Q: What are the two sequences?

A: The target is dihydrofolate reductase from Candidatus Yonathbacteria: MSLNIIAAAGKGNYVIWVNGDLPWPKLPSDMKNFRNLTIGHPVVMGRKTWDSLLEEYRPLPGRENIVLTRNTSSVKINKGQVIVHKNIDMILEIAKTEEVFVIGGAEIYKLFMPHTSTIYLTFVWGDFQGDTCFPPIYMSDWLLKSKEYCSKGGDPHILTFCKFIRRAKPPCNVGSTY

The starting design is a 77-residue minibinder: MEIEERRRGDLVIFRARVGDRTFFFYFSRDERLPNTYTVGIRRITPRGVKSRSLPGVRVPERDLRRFVEEIVRELLR

This is the structural model for those sequences.
């Protein structure tokens, strides 16, 4: 079983947030892709990402929600059940026997990147400004396994769905970011 | 019921099995208060995993197994 990261980022500059919100409007195809990949699996997020979920989608339905924070009392739970925990080792233990999805934000992505086997990254085409970016994906560490363009899904932007898998060992002649 | 204890760093883990049901307990120590834990609880059910957290649980380390047994019995009622 494995630990997976799933995110959407601006194509080219990797921006993921501006002022605590997404840089782009709703992306139906990305929302569908996210749900299809994560449904039935544990999802792990930081406090800021938890707070950013619309109240009717907090917790995310059909998925076990886990909020990782050192200040566990600061997480407000209005409905449903959620694990609030501070110890990353809990997540790593679950990932031994289950598919776990890390869904953000930036500090949580960085924290779990060394433990991650697969990155599902949606690139959103456009010119977006932001204050927070997804960590660099070094091609010496990651193999692009699949890439799918989406231009007819009712989205206001072209999307590219990418799947990266961690390399067993670095290739000799790849040393740049994707 | 069958209860297995494991440790990973400062995390104490219990797996309790009762019939076809499995419970996981994850005890994270408070950094400042002795015998105090944040506890993650996962219950494996046919419909999926139900989970919750218990903050500020005060239990001596020698009593963690008994605490797990008591909570499992309450959850099975």
């Amino acid at each position: 079983m494995s630990l997976n990261i799933i995110a959407a980022a601006g194509k080219g500059n990797y921006v993921i947030w501006v002022n605590g919100d997404l840089p782009w409007p709703k992306l139906p195809s990305d929302m569908k892709n996210f749900r299809n990949l994560t449904i039935g699996h544990p999802v792990v997020m930081g406090r800021k990402t938890w707070d950013s979920l619309l109240e009717e989608y907090r917790p995310l339905p059909g998925r076990e929600n886990i909020v990782l924070t050192r200040n566990t009392s600061s997480v407000k739970i209005n409905k449903g059940q959620v694990i609030v925990h501070k110890n990353i080792d809990m997540i790593l233990e679950i990932a031994k026997t289950e598919e776990v999805f890390v869904i953000g934000g930036a500090e949580i992505y960085k924290l779990f990147m060394p433990h991650t086997s697969t990155i599902y990254l949606t690139f959103v085409w456009g010119d977006f400004q932001g204050d927070t970016c997804f960590p660099p994906i070094y091609m010496s560490d990651w193999l692009l396994k699949s890439k799918e363009y989406c231009s007819k899904g009712g989205d206001p932007h072209i999307l590219t769905f990418c799947k990266f898998i961690r390399r067993a060992k670095p290739p000799c002649n790849v040393g740049s970011t994707y | 019921m069958e209860i297995e204890e494991r440790r990973r760093g400062d995390l104490v883990i219990f797996r309790a099995r009762v019939g076809d049901r499995t419970f996981f307990f994850y005890f994270s120590r408070d950094e400042r208060l002795p015998n105090t834990y944040t506890v993650g609880i996962r219950r494996i059910t046919p419909r999926g995993v139900k989970s919750r957290s218990l903050p500020g649980v005060r239990v001596p380390e020698r009593d963690l197994r008994r605490f797990v047994e008591e909570i499992v019995r309450e959850l099975l009622r």

Q: Where do they meet?

A: The binder's strands lie across target strand residues E64 and I83 to H85, the adjoining loops, and a helix bearing D89, M90, E93 and I94. All structures and binding effects here are model predictions, not experimental findings.

Q: The first step is R52Q/P55D, on binder strand 5. R52 grazes target V82 and I83, and P55 has no steady contact. Would binding suffer?

A: No, predicted binding improves, and this becomes the current lead. Q52 still only grazes its neighbors, while D55 hydrogen-bonds to target T72. A carboxylate offers acceptors that proline's side chain lacks, which may explain the gain, though neither substitution is tested alone.

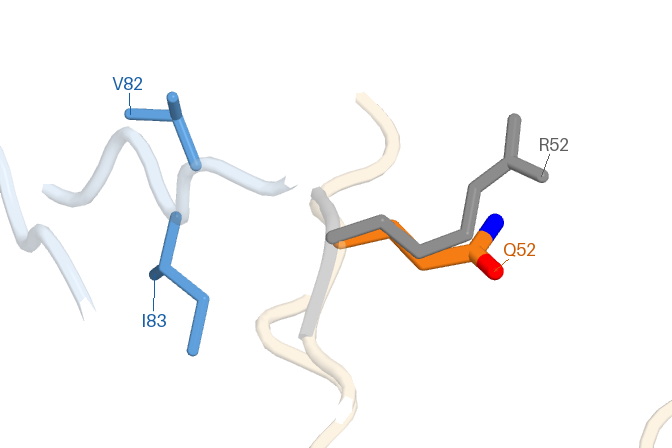
R52Q beside target V82 and I83, with the old side chain gray, the new one orange and target residues blue. Throughout, dashed lines are the polar contacts of just the one model drawn; a bond that most other predictions lack is treated as absent in the text.

Q: Binder Y37, on strand 4, has no steady target contact. Is Y37W bad news?

A: Neither good nor bad in the predictions, so the lead stays. W37 finds no partner either, and binder S28 loses its packing against target H85 at no evident cost.

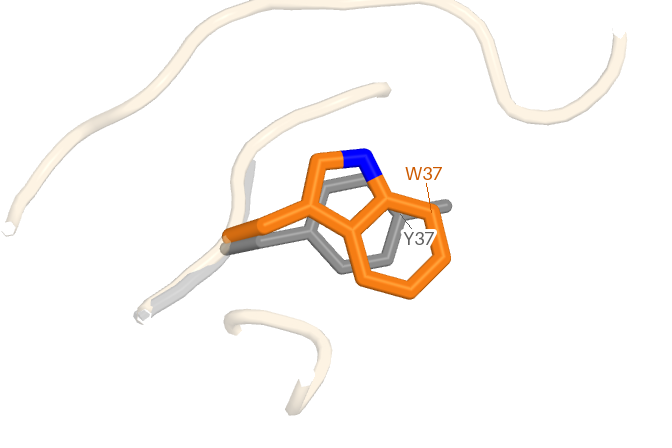
Y37W, with no target residue near enough to draw.

Q: Next is I13V/Y26V/T38V/Q52M. I13 rests on target E93 and Y26 on M90, while T38 and Q52 only brush the target. Does the modelled complex tighten or loosen?

A: It loosens greatly, with no reliable placement of the binder, and the lead stays. Shrinking I13 and Y26 may remove packing against the target helix, but any of the substitutions could contribute.

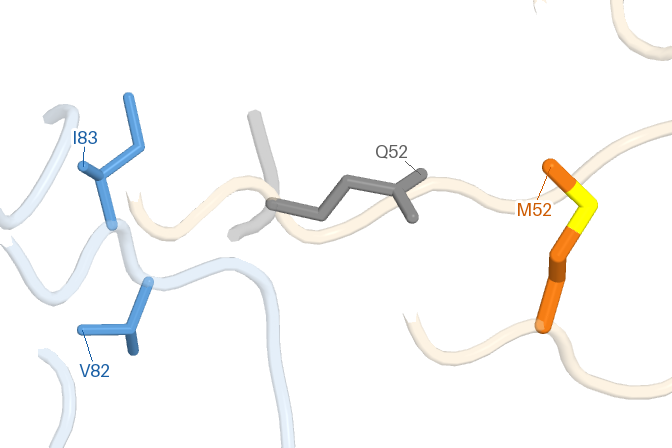
Q52M near target V82 and I83, with the variant overlaid on the earlier pose.

Q: Binder loop residue D10 just reaches target N87. Would D10T hurt binding?

A: No, predicted binding holds steady, and the lead is unchanged. T10 makes the same faint contact, so the charge seems dispensable.

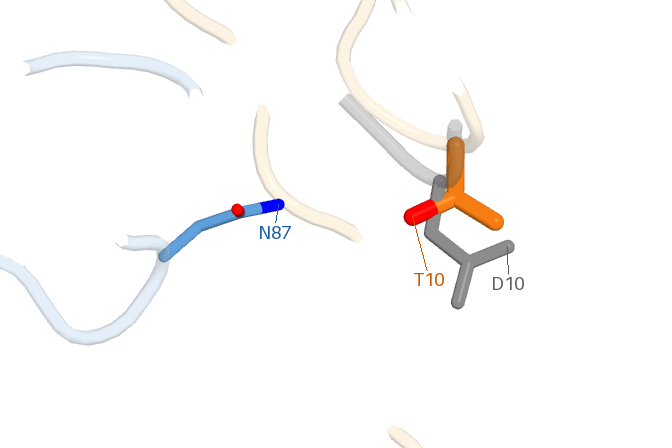
D10T beside target N87.

Q: R8, on binder strand 1, packs against target D89, L92 and E93 and forms salt bridges with both acids, though it lies near the positive K96. Is R8F bad news?

A: Yes, very bad news in the model, which finds no dependable pose. The substitution is dropped. Phenylalanine offers packing surface but no charge, so losing the salt bridges is the likely cause.

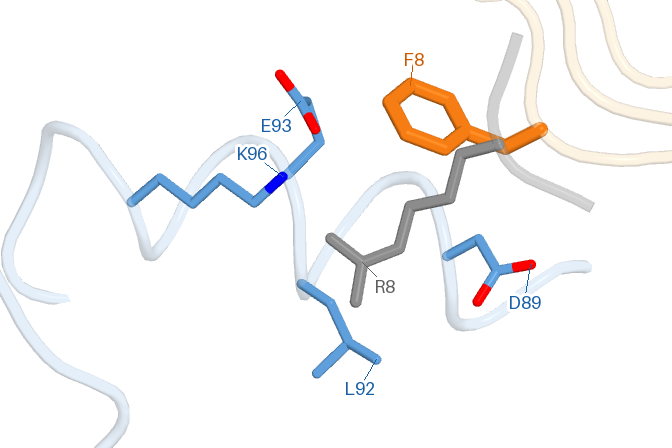
R8F with target D89, L92, E93 and K96.

Q: On binder strand 4, G40 skims target I83 and H85. R42 packs against target E64, I83 and I94, with salt bridges to E64 and E98. Does G40L/R42I tighten or loosen the modelled complex?

A: It loosens it sharply, leaving the pose uncertain, and is discarded. Isoleucine cannot pair with the glutamates, and leucine may crowd a spot where glycine fits. Their effects cannot be separated here.

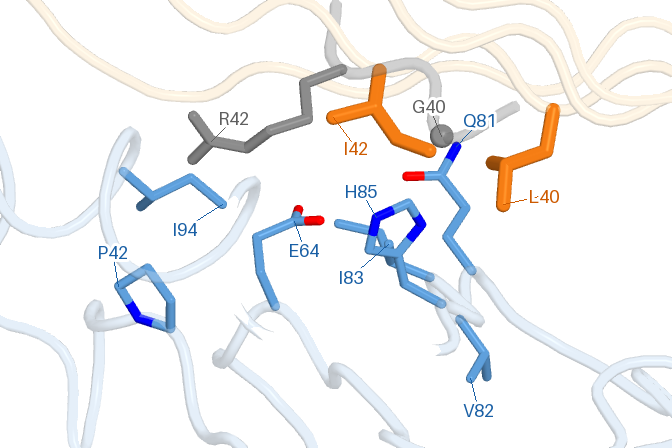
G40L/R42I near target E64, I83, H85 and I94.

Q: L11, on binder strand 2, lies against target N87, D89 and M90, and D55 bonds to target T72. Would binding suffer with L11A/D55T?

A: Yes, predicted binding suffers badly, so the lead stands. A11 retains only N87, T55 has no steady contact, and binder R8 stops packing against target L92 and E93. New contacts appear, including a salt bridge from binder D10 to target K86, but apparently cannot offset the lost packing and hydrogen bond.

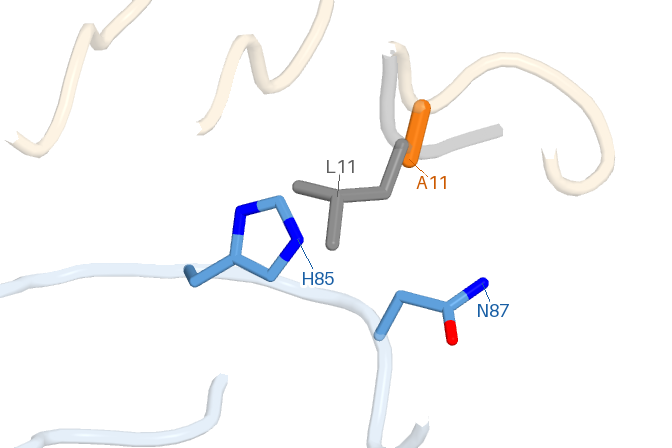
L11A near target H85 and N87, with the old binder overlaid on the new pose.

Q: Consider R8L/Y26N/K50V/Q52M. R8 pairs with target D89 and E93, Y26 covers M90, K50 rests on Q81, and Q52 grazes V82 and I83. Is this bad news?

A: Yes, the prediction is far worse, with no trustworthy pose, and nothing is kept. Losing the charge at binder position 8 could suffice, as R8F suggests, and asparagine offers target M90 little nonpolar surface.

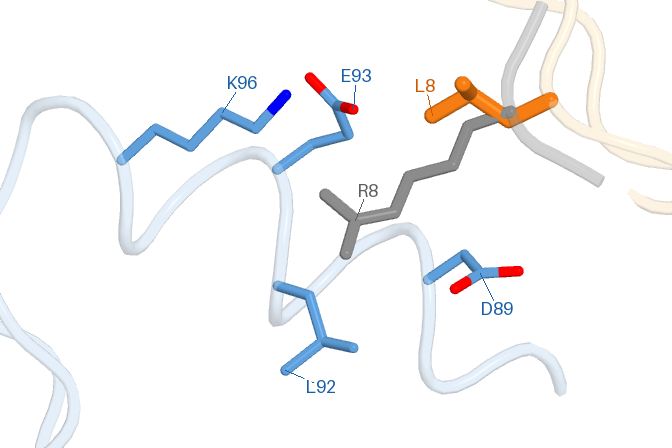
R8L with target D89, L92, E93 and K96, the variant overlaid on the earlier pose.

Q: Does R42S, at the arginine bridging target E64 and E98, tighten or loosen the modelled complex?

A: It loosens it greatly, and the binder has no settled position. The lead keeps R42. This lone substitution shows that the arginine matters, probably because serine provides neither its charge nor its long stem for packing against target I83 and I94.

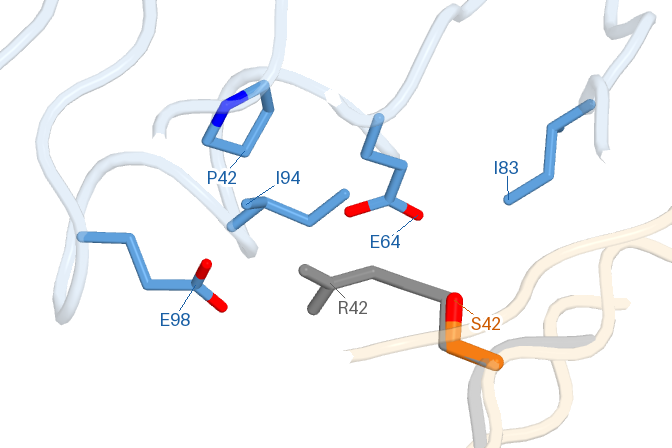
R42S near target E64, I83, I94 and E98, with the variant overlaid on the earlier pose.

Q: R58, on binder strand 5, makes no lasting target contact. Would R58P weaken binding?

A: No, predicted binding is about the same, and the lead stays. P58 also sits clear of the target. Proline can disturb a strand, and binder S53 does lose its packing against target V84, but the change seems tolerated.

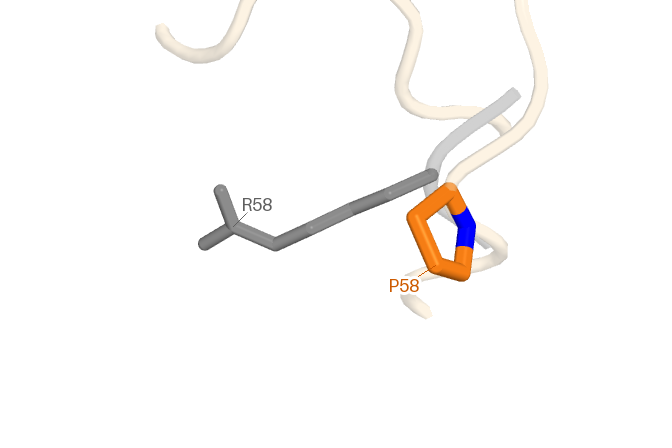
R58P, with no target residue close enough to show.

Q: Now R6S/D10T/I44F/V49L. R6 forms a salt bridge with target E93 but sits near K96. D10 brushes target N87, I44 has no steady contact, and V49 packs against target E64. Is that bad news?

A: No, it is good news for predicted binding, and all these substitutions enter the current lead. S6 has no steady contact, T10 still brushes N87, F44 just reaches target E98, and L49 stays against E64. Less repulsion from K96 or fuller packing may help, but no single substitution can be credited. D10T was neutral alone.

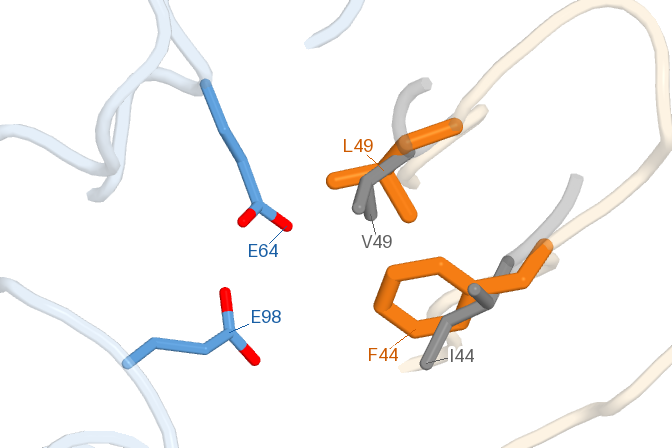
V49L and I44F beside target E64 and E98.

Q: Binder S28 hydrogen-bonds to target H85, R42 pairs with E64 and E98, L49 rests on E64, and D55 bonds to T72. Does S28Y/R42W/L49N/D55S tighten or loosen the modelled complex?

A: It loosens it drastically, no convincing pose emerges, and the lead is retained. Tryptophan cannot replace the salt bridges, which may be enough, although every substitution here alters an existing contact.

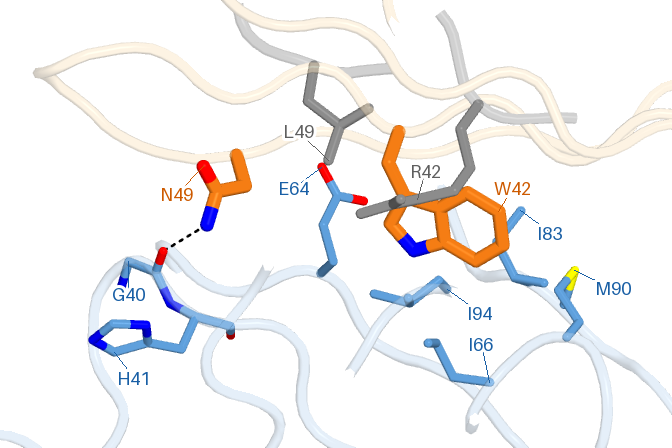
R42W and L49N near target E64, I66, I83, M90 and I94.

Q: R8 and R42 pair with the target's acids, L11 packs against its N87, D89 and M90, and T38 against its H85. Would binding suffer with R8M/L11E/T38P/R42K?

A: Yes, severely in the model, which cannot place the binder with confidence. The lead stays. M8 lacks a charge, E11 could repel target D89, and P38 could distort strand 4, so this says little about lysine at 42.

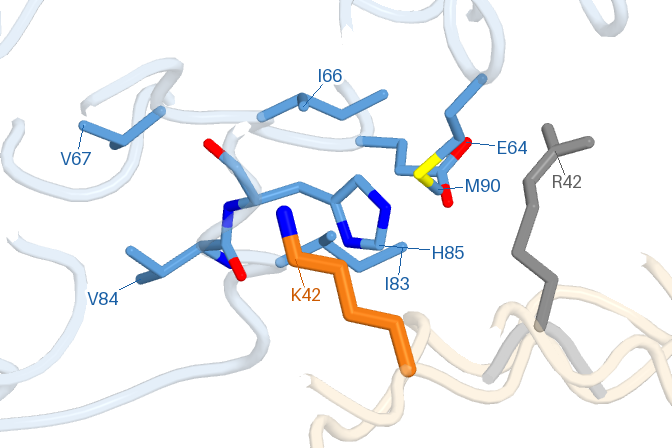
R42K near target E64, I83, H85 and M90, with the variant overlaid on the earlier pose.

Q: I71, in the binder's helix, has no steady contact with the target. Is I71K bad news?

A: No, the prediction improves, making this the current lead. K71 has no steady contact either, and binder K50 loses its packing against target Q81. The contacts do not explain the gain.

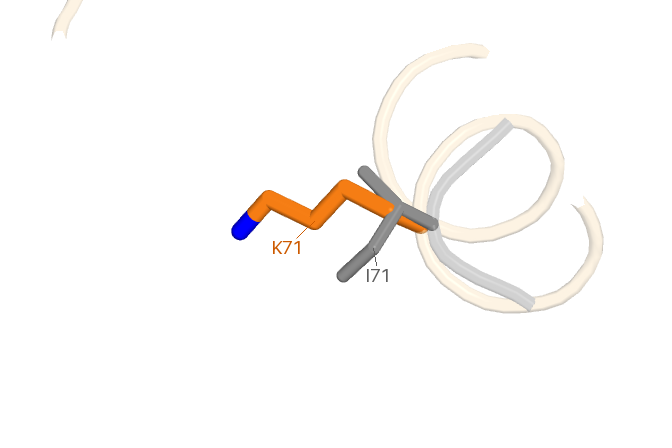
I71K, with no target residue within drawing range.

Q: Does R8Y, at the arginine paired with target D89 and E93, tighten or loosen the modelled complex?

A: It loosens it greatly, with the pose left in doubt, so R8 stays. Tyrosine can donate a hydrogen bond, but like phenylalanine, leucine and methionine it is uncharged. This acidic patch appears to want a positive partner.

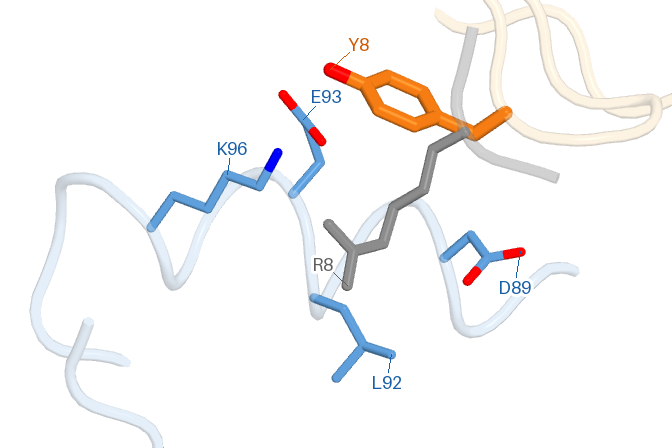
R8Y with target D89, L92, E93 and K96, the variant overlaid on the earlier pose.

Q: Binder R29 grazes target K86, Q52 grazes V82 and I83, R42 bridges E64 and E98, and D55 hydrogen-bonds to T72 and the backbone of S73. Would R29Q/R42K/Q52T/D55L harm binding?

A: Yes, predicted binding falls steeply, with no credible pose, and the variant is set aside. Leucine cannot make D55's hydrogen bonds. Lysine keeps the charge at 42 but may span the glutamates less well than arginine, though that effect is not isolated.

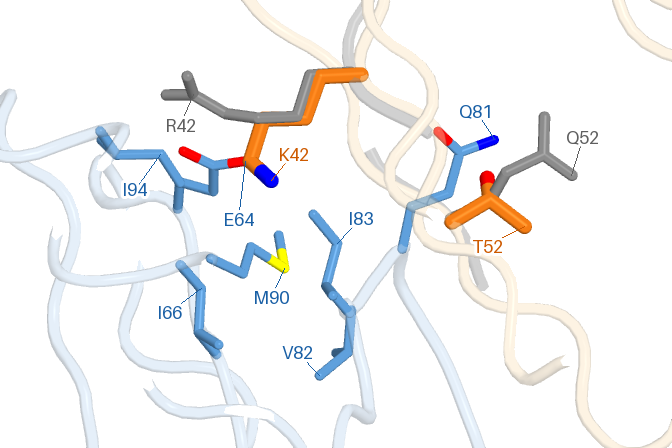
R42K and Q52T near target E64, V82, I83 and I94, with the variant overlaid on the earlier pose.

Q: Which design is best overall?

A: It carries R6S/D10T/I44F/V49L/R52Q/P55D/I71K, has a confidently modelled interface, and is predicted to bind far better than the start: MEIEESRRGTLVIFRARVGDRTFFFYFSRDERLPNTYTVGIRRFTPRGLKSQSLDGVRVPERDLRRFVEEKVRELLR

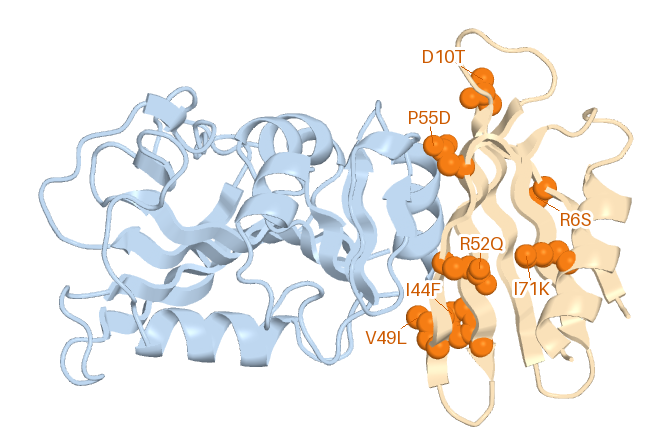
The final complex, with the target pale blue, the binder pale orange and side chains that differ from the start as orange spheres.

Q: What does this target want from a binder?

A: The predictions most clearly favor arginine at binder positions 8 and 42, the first facing target D89 and E93, the second E64 and E98. Each combines salt bridges with packing.

With less direct evidence, they favor nonpolar bulk at binder L11, I13 and Y26 against the target helix, and L49 against target E64. Small polar side chains complete the interface: S28 and T38 at target H85, S51 at E64, S53 at the V84 backbone, and D55 at T72 and S73.

The predictions argue against neutralizing either arginine, and more tentatively against shrinking the packing residues or removing D55's carboxylate. Binder positions 10, 37 and 58 appear to leave more freedom.